The target is 15730_t:CDS:1 from Acaulospora morrowiae, possibly a single domain of that protein.

Target sequence: MQFDKLMENIENLNLDTELLDRTTPKINWKGQPLSISHLPHYDALHSKEAHVASTLRLTPIQYLTSKNTLVSSARRYIQKSLPFRKSDAQKLLRIDVNKASKLWEFFMQVKWI

Starting antibody Fv, numbered sequentially along each chain: VH: DVQLQESGPSLVKPSQTLSLTCSVTGDPDTLGYNSWIRKFPGNRLEYMGYVMPNRPSYYNPSLKSRISITRDTSKNQYYLDLNSVTTEDTATYYCANRSLSYWGQGTLVTVSA VL: DIVLTQSPATLSVTPGNSVSLSCRASQSVYRRLHWYQQKSHESPRLLIKFASFRASGIPSRFSGSGSGTDFTLSINSVETEDFGMYFCQQSRRNPRTFGGGTKLEIK

Co-folded model of the target and the binder:
């Protein structure tokens, strides 16, 4: 998926960043944070999203792709009156299952899912 | 191929309700989400609000008590109602898709006694 | 509301020369800044999305740059069809807001 289409898809989610602005993400990972500020599309991330992506060792494009997939899928579950669980995120994302779990927790914290 | 077309009266008296229709063809992905924008004399653009499927409509706080945006998906039509208009509501009114990448031709509405 | 301040208000240019238009946001909009052209009696036309991506069908003489609060639309070798109004628009927060516009006119 081209980056501009990905950003349009994320825009269409109509996410509210007000809670994110006030939130300190509760995120940790066993390895050193990945330096991502030099990578393509870094400036498309909210500063706290950049912190989460760096901590989980995700590139900006990996983080944004995971965000789009996870949040859009959660909305489909809610429309069907189904719970959206951490294990659902693990099955949907093509990243480490533990990183997927951490993303699920972060998105719950900021009420995007 | 996406087309949007505004329709409705071009002249409205003060205190009446301005009612406009947006008819959409071509793009099924945008049929559930529609925005309204107006351009005042003097080139000032104002985002009025949107409607989207299965979510509350959004209205610009400057218009919140006077504005309603609704949709009829069976007709691919979107409706703007603006109550209690004054001469200050004279503007060209546009409907657009979510990303504001497709705009209708615009319709000038004059509010005059 | 996020205020977008465009400068200059009017820009006079001889066709063939290049110009830059400025848009400054009152707070960071990251890359959620878009540029539109509007000619007399026409609807706005999307030129640049997400600060730097040309919309479909937009000539390569148009380019955008910036992130955060400071953004630039550049037009290389202005053509006669480019004259008109240019608006920036942010999609970081509701309400979406527009800049006051820059009028590009023939010198």
């Amino acid at each position: 998926m081209q980056f501009d289409k990905l950003m349009e898809n994320i825009e269409n989610l109509n996410l509210d960043t007000e809670l994110l602005d006030r939130t300190t993400p509760k995120i940790n990972w066993k390895g050193q944070p990945l330096s991502i500020s030099h990578l393509p599309h870094y400036d498309a991330l909210h500063s706290k999203e950049a912190h989460v992506a760096s901590t989980l060792r995700l590139t900006p494009i990996q983080y944004l792709t995971s965000k789009n997939t996870l949040v859009s899928s959660a909305r489909r579950y809610i429309q069907k009156s189904l719970p959206f669980r951490k294990s659902d995120a693990q099955k949907l994302l093509r990243i480490d299952v533990n990183k997927a779990s951490k993303l699920w927790e972060f998105f719950m914290q900021v009420k995007w899912i | 191929d996406v087309q949007l077309q505004e329709s409705g009266p071009s002249l409205v008296k003060p205190s009446q309700t301005l009612s406009l229709t947006c008819s959409v063809t071509g793009d099924p992905d945008t049929l559930g989400y529609n925005s309204w924008i107006r351009k005042f004399p003097g080139n000032r653009l104002e985002y009025m609000g949107y409607v989207m499927p299965n979510r509350p409509s959004y209205y610009n706080p400057s218009l919140k008590s006077r504005i309603s945006i609704t949709r009829d998906t069976s007709k691919n039509q979107y409706y703007l109602d603006l109550n209690s208009v004054t001469t200050e509501d004279t503007a060209t009114y546009y409907c657009a898709n979510r990303s504001l990448s497709y705009w209708g031709q615009g319709t000038l509405v004059t509010v005059s006694a | 509301d996020i205020v977008l301040t465009q400068s200059p208000a009017t820009l006079s240019v001889t066709p063939g020369n290049s110009v830059s238009l400025s848009c400054r946001a009152s707070q960071s909009v990251y890359r959620r800044l878009h540029w539109y052209q509007q000619k007399s009696h026409e609807s706005p036309r999307l030129l640049i999305k997400f600060a730097s991506f040309r919309a479909s069908g937009i000539p390569s003489r148009f380019s955008g740059s910036g992130s955060g609060t400071d953004f630039t639309l550049s037009i290389n070798s202005v053509e006669t069809e480019d004259f008109g109004m240019y608006f920036c628009q942010q999609s970081r927060r509701n309400p979406r807001t527009f800049g006051g516009g820059t009028k590009l006119e023939i010198k």

Every structure and binding outcome here is a computational prediction, and none comes from an assay.

## Step 1: VL R31 and R92

The first step pairs VL R31->Y in CDR-L1 with VL R92->N in CDR-L3. Both arginines form salt bridges, R31 with the target's D43 and R92 with its D21. The variant's predicted binding parallels that of the starting design, which remains the working design.

VL Y31 rests against the target's D43 and A44, VL N92 only grazes T17, and VL K49 adds contact with E8. The two salt bridges may be worth little, or the new packing may offset their loss.

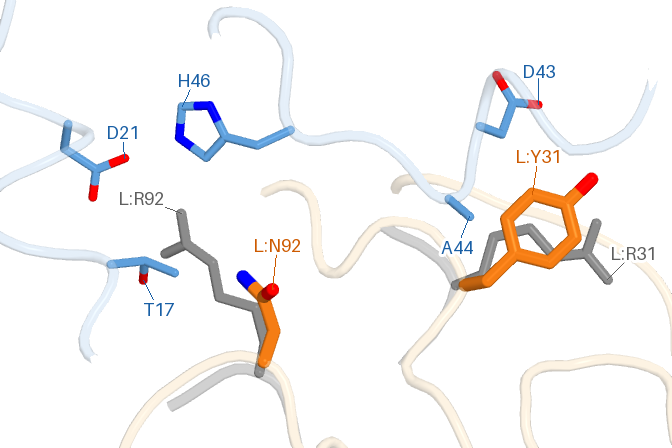
VL R31->Y and R92->N with the target's T17, D21, D43, A44 and H46, showing old side chains in gray, new ones in orange and target residues in blue. In every panel, a dashed line is a polar contact in that particular model; some don't hold up in repeat predictions, and the text doesn't count them.

## Step 2: VH G32

VH G32->K adds a long, charged side chain at a CDR-H1 position with no steady target contact. The variant is predicted to bind the target better and becomes the working design.

The lysine makes no steady contact either, so contacts don't explain the gain. It might stiffen the loop or be drawn toward the acidic surface at longer range.

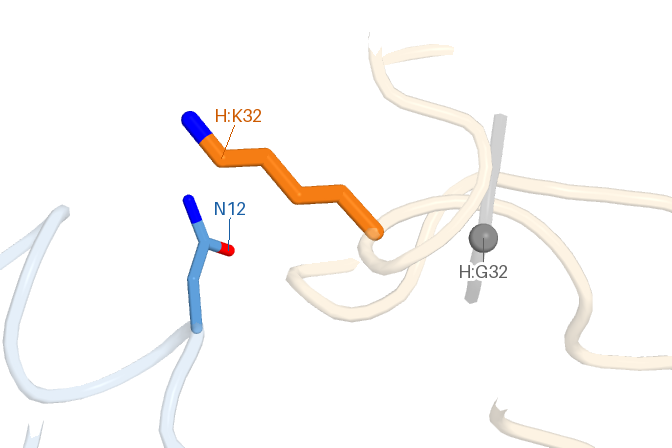
VH G32->K and the target's N12, with the old binder laid onto the new pose.

## Step 3: VL R32 and K49

VL R32->M replaces a CDR-L1 arginine that bridges to the target's E11, while sitting near the like-charged K67. VL K49->L replaces a framework lysine that bridges to the target's D4 and E8. The predicted call on this pair: far worse.

The variant has no reliable modelled pose. Losing three salt bridges to one acidic helix is a plausible cause, though the blame can't be divided between the mutations.

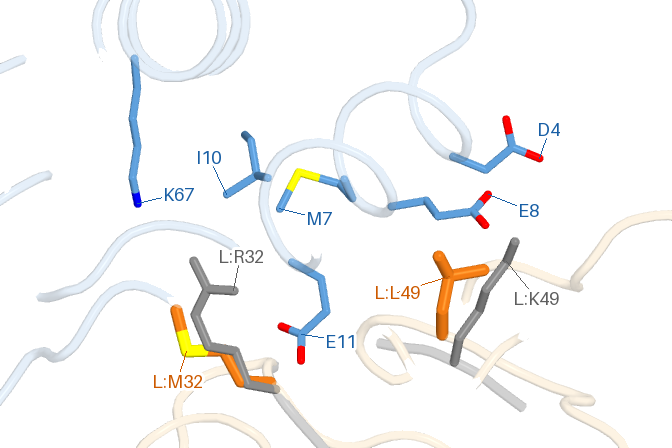
VL K49->L and R32->M with the target's D4, M7, E8, E11 and K67.

## Step 4: VH N54 and VL K49

VH N54->S shortens a CDR-H2 residue that brushes the target's Q79, and VL K49->R changes the lysine serving D4 and E8. Set against the working design, the variant is a far weaker predicted binder.

Its position on the target becomes uncertain even though the positive charge is kept. Arginine's broader tip may fit poorly, or VH N54 may matter to its loop's shape.

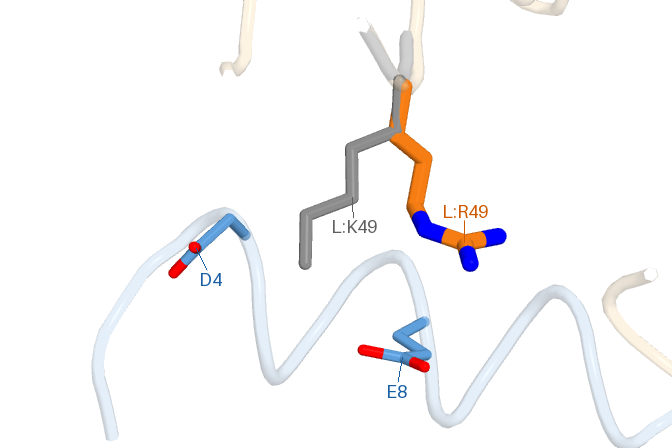
VL K49->R with the target's D4 and E8, the variant laid onto the earlier design's pose.

## Step 5: VL F50 and R93

VL F50->N removes a CDR-L2 ring lying against the target's M7 and E8. VL R93->Y removes a CDR-L3 salt bridge to its D21. What the pair does to predicted binding is reduce it sharply.

No dependable pose emerges. A small polar asparagine probably covers the helix poorly, and tyrosine cannot supply arginine's charge, so either mutation could be responsible.

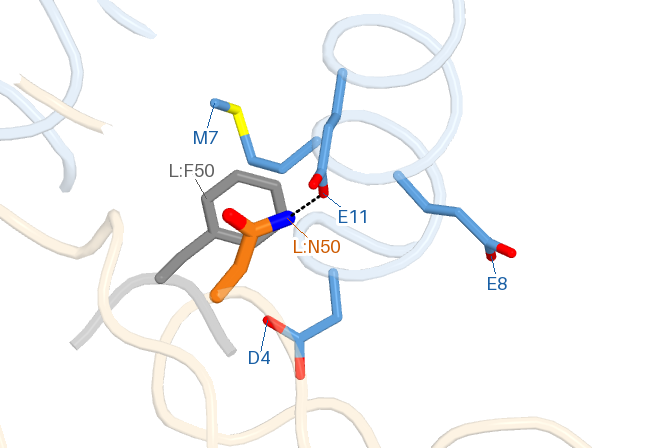
VL F50->N with the target's D4, M7, E8 and E11.

## Step 6: VH S101

VH S101->R alters a CDR-H3 serine that only just reaches the target's E8. In predicted binding, the variant underperforms the working design by a wide margin.

Arginine beside glutamate sounds attractive, but the complex can't be modelled with confidence. The long side chain may crowd the interface or disturb this short loop.

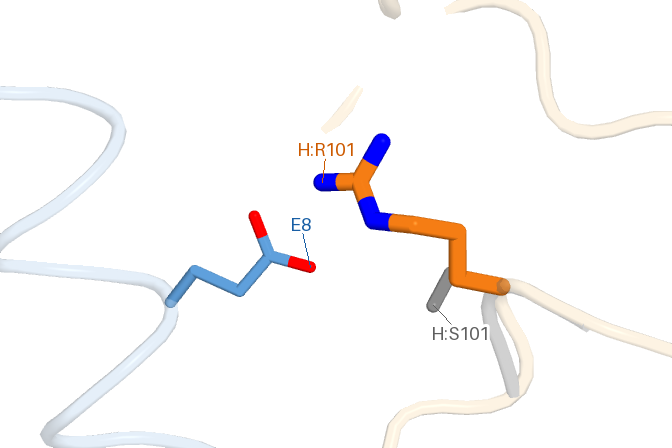
VH S101->R with the target's E8, the variant laid onto the earlier design's pose.

## Step 7: VH S99 and VL R93

VH S99->Q lengthens a CDR-H3 residue in light contact with the target's E8, E11 and N12. It comes with VL R93->Y, which again gives up the bridge to D21. The variant is predicted to bind much worse.

There is no trustworthy pose to inspect. Sharing a mutation with step 5 casts suspicion on VL R93->Y, but neither step tests it alone.

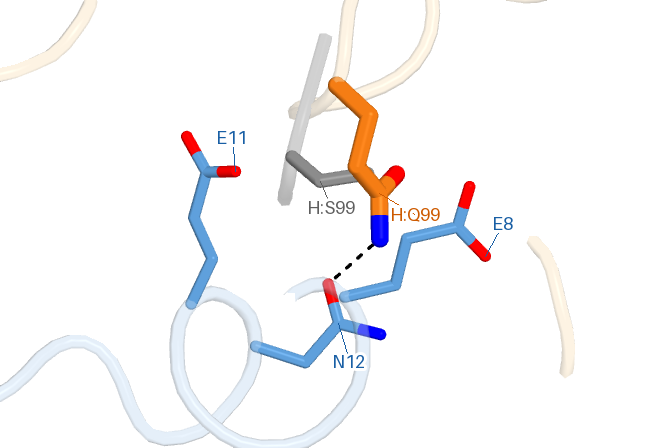
VH S99->Q with the target's E8, E11 and N12.

## Step 8: VH R55

VH R55, in CDR-H2, lies against the target's R75, putting two positive charges together. VH R55->D reverses the binder's charge there. The computed call: far worse.

On paper this trades repulsion for attraction, yet the pose becomes unreliable. Perhaps the long arginine offers contact that aspartate can't, or the added negative charge suits a largely acidic site poorly.

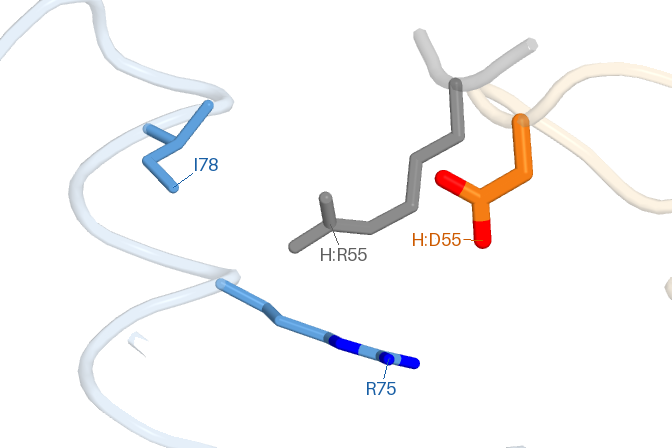
VH R55->D with the target's R75 and I78.

## Step 9: VH R55 and VL R93

VH R55->D, facing the target's R75, now comes with VL R93->N, at the arginine that pairs with D21. Next to the working design, this variant is expected to be a much weaker binder.

Again no clear binding arrangement appears. VH R55->D does heavy damage alone, so this step says little about VL R93.

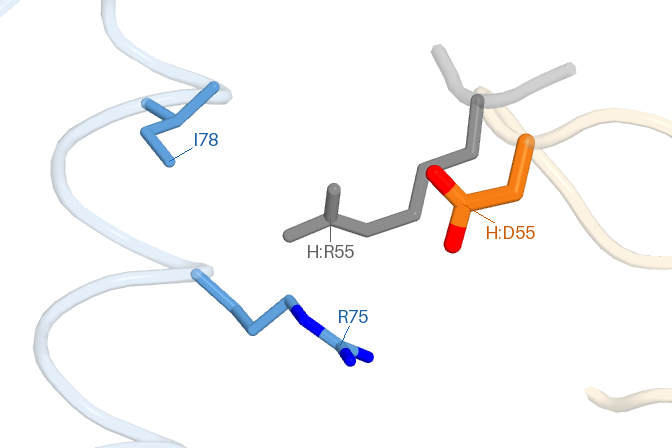
VH R55->D with the target's R75 and I78.

## Step 10: VH Y50

VH Y50->L replaces a CDR-H2 tyrosine that both leans on and hydrogen-bonds to the target's N14. The predicted effect is to reduce binding.

The drop is smaller than in the last several steps, though the pose is still uncertain. Leucine has neither the hydroxyl nor the flat ring, which probably leaves that asparagine without a good partner.

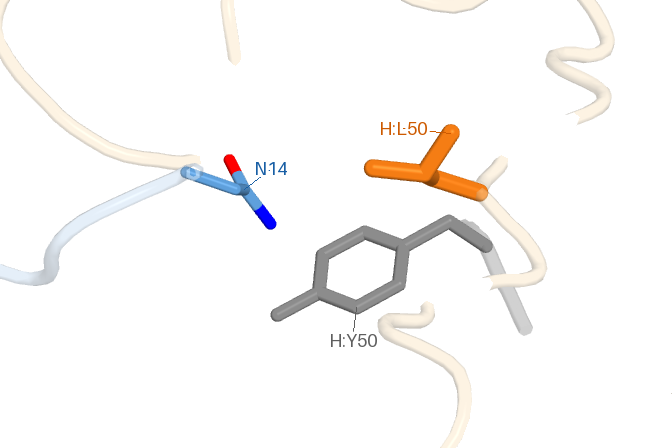
VH Y50->L with the target's N14.

## Step 11: VH R55

VH R55->G removes the side chain beside the target's R75 altogether. The variant's computed binding falls far short of the working design's.

It can't be placed on the target with any assurance. Glycine adds no negative charge, so the simplest reading of both substitutions is that the arginine itself contributes something, perhaps reach or overall charge.

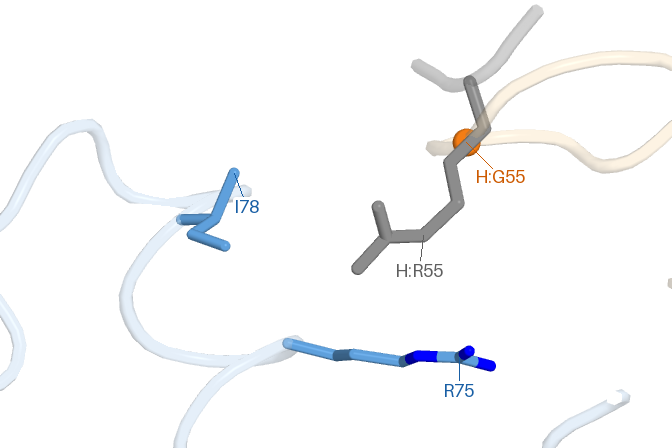
VH R55->G with the target's R75 and I78, the variant laid onto the earlier design's pose.

## Step 12: VH S99 and VL R31

VH S99->H enlarges the serine that skims the target's E8, E11 and N12. VL R31->M replaces the arginine that touches the target's D43 and A44 and bridges to D43. The variant is predicted to bind better, and both mutations join VH K32 in the working design.

VH H99 sits against the target's E8 and hydrogen-bonds to N12, while VL M31 keeps the contact with D43 and A44 without a charge. VH R98 gains a hydrogen bond to the backbone of E11, and VL R96 loses its salt bridge to that residue. Histidine may fill space that serine leaves open, but neither mutation can take sole credit. As in step 1, the D43 salt bridge looks dispensable.

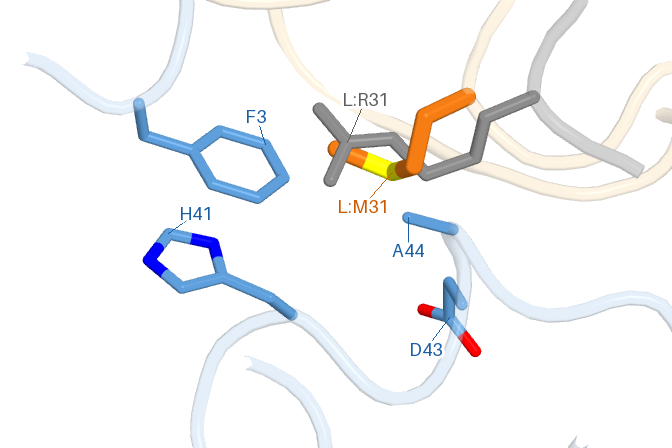
VL R31->M with the target's F3, H41, D43 and A44.

## Step 13: VL R32

VL R32->I changes, by itself this time, the arginine that bridges to the target's E11 near K67. The predicted verdict: worse.

Isoleucine makes only faint contact with the target's E11, and VL R92 loses a hydrogen bond to T17. The salt bridge apparently outweighs any repulsion from K67, which also fits step 3.

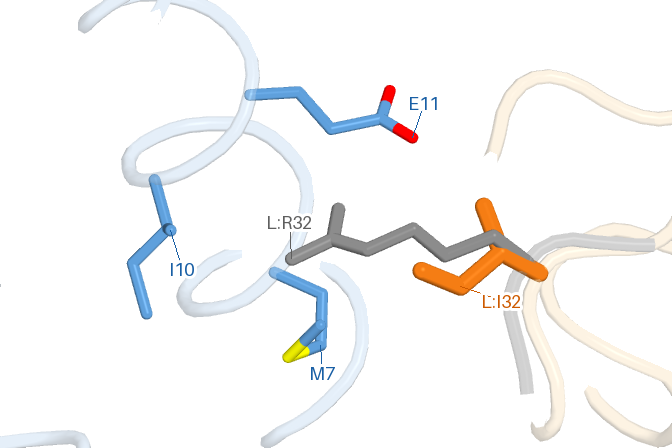
VL R32->I with the target's M7, I10 and E11.

## Step 14: VH R98

VH R98->I replaces a CDR-H3 arginine that hydrogen-bonds to the target's N14 and the backbone of E11. Set against the working design, the variant is an equivalent predicted binder, and the arginine stays.

VH I98 merely brushes the target's N12, and VH R55 no longer rests on R75. The lost hydrogen bonds seem to add little, perhaps because water satisfies those groups about as well.

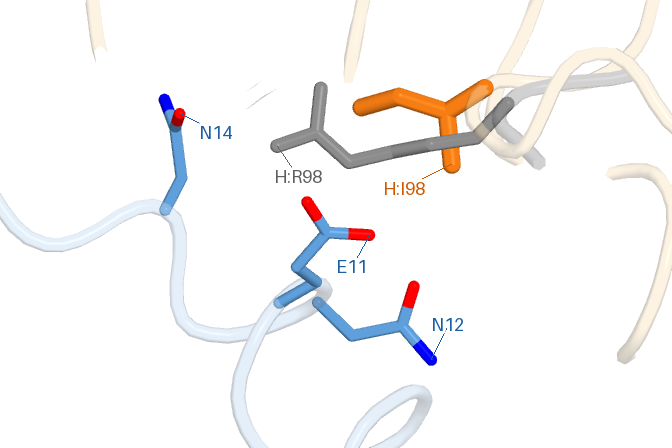
VH R98->I with the target's E11, N12 and N14.

## Step 15: VL R92

VL R92->F puts an aromatic ring in place of an arginine that, in the current working design, hydrogen-bonds to the target's T17. What this does to predicted binding is improve it greatly, and the mutation is carried forward.

VL F92 settles against the target's T17 and H46. Its neighbor VL R93 gains contact with T17, including hydrogen bonds to the side chain and backbone. Meanwhile VH M52 loses its packing against N14, as does VH R55 against R75. The ring probably covers this patch better than arginine or the small asparagine of step 1, and it may help position VL R93.

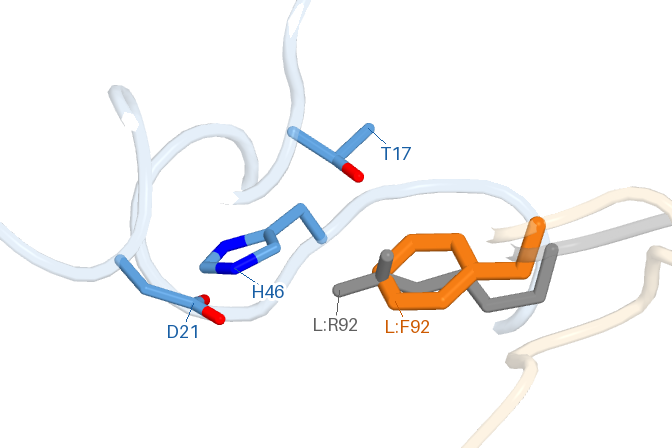
VL R92->F with the target's T17, D21 and H46.

## Step 16: VL F50 and S91

VL F50->Y adds a hydroxyl to the ring spanning the target's D4, M7, E8 and E11. VL S91->Y enlarges a CDR-L3 serine that hydrogen-bonds to E11. The variant's predicted binding trails the working design's by a long way.

VL Y50 keeps the ring's contacts and adds a hydrogen bond to the backbone of the target's E8. VL Y91 presses against E11 but loses the hydrogen bond. Elsewhere, VH M52 meets N14, VL M31 meets F3 and VL R32 bonds to the backbone of A44, while VL R93 stops packing against T17. The new contacts don't rescue the design. Crowding E11 while removing a polar partner is a plausible cause, though the pairing leaves it unproven.

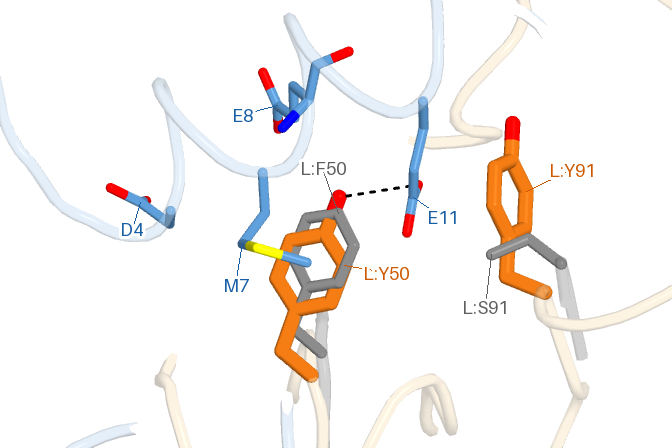
VL F50->Y and S91->Y with the target's D4, M7, E8 and E11.

## Step 17: VL Y30 and F50

VL Y30->N removes a CDR-L1 ring that lies on the target's L45 and H46 and hydrogen-bonds to the backbone of S47. VL F50->K replaces the ring across D4, M7, E8 and E11. The variant is expected to bind far worse.

No convincing pose remains. Lysine might complement the nearby acids, but that apparently can't make up for losing two aromatic surfaces at once.

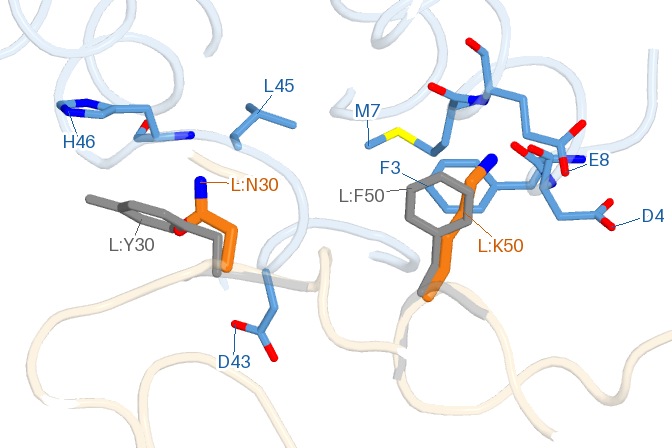
VL F50->K and Y30->N with the target's F3, D4, M7, E8, D43, L45 and H46, the variant laid onto the earlier design's pose.

## What this target wants

The best design is the one from step 15, carrying VH G32->K, VH S99->H, VL R31->M and VL R92->F. It is predicted to bind far better than the start, with a confidently modelled interface.

Final sequence: VH: DVQLQESGPSLVKPSQTLSLTCSVTGDPDTLKYNSWIRKFPGNRLEYMGYVMPNRPSYYNPSLKSRISITRDTSKNQYYLDLNSVTTEDTATYYCANRHLSYWGQGTLVTVSA VL: DIVLTQSPATLSVTPGNSVSLSCRASQSVYMRLHWYQQKSHESPRLLIKFASFRASGIPSRFSGSGSGTDFTLSINSVETEDFGMYFCQQSFRNPRTFGGGTKLEIK

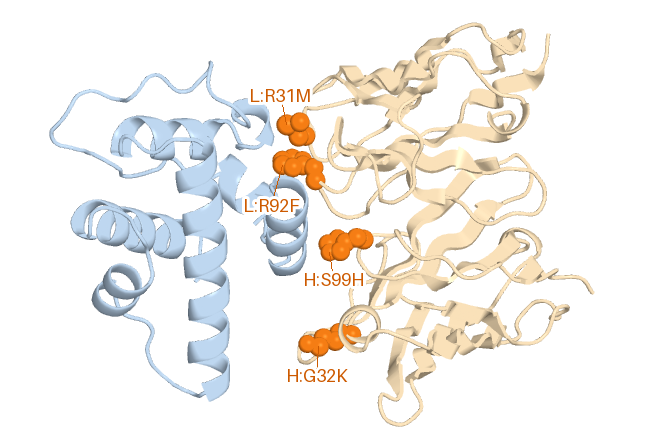
The final complex, with the target in pale blue, the binder in pale orange and the side chains that differ from the start as orange spheres.

The predictions favor a mix of well-placed positive charges and aromatic rings. Along the target's first helix, that means VL R32 and a small polar VL S91 at E11, VL K49 at D4 and E8, and VL F50 over M7. VH H99 reaches E8 and N12, and VH Y50 serves N14. Around the target's T17 and H46, the clearest gain comes from VL F92, flanked by VL Y30 and by VL R93, which also bridges to D21. Of these, only VL R32, VL F92 and VH Y50 are supported by single mutations.

The predictions also favor VH K32 and VH R55, although their contacts don't explain why. They tolerate uncharged side chains at VL 31 and VH 98. They disfavor arginine at VH 101, aspartate or glycine at VH 55, leucine at VH 50 and a hydrophobic replacement for VL R32, along with every tested pair that changes VL K49, F50 or R93. Against this acidic site, an apparent charge match is a poor guide unless the side chain also fits.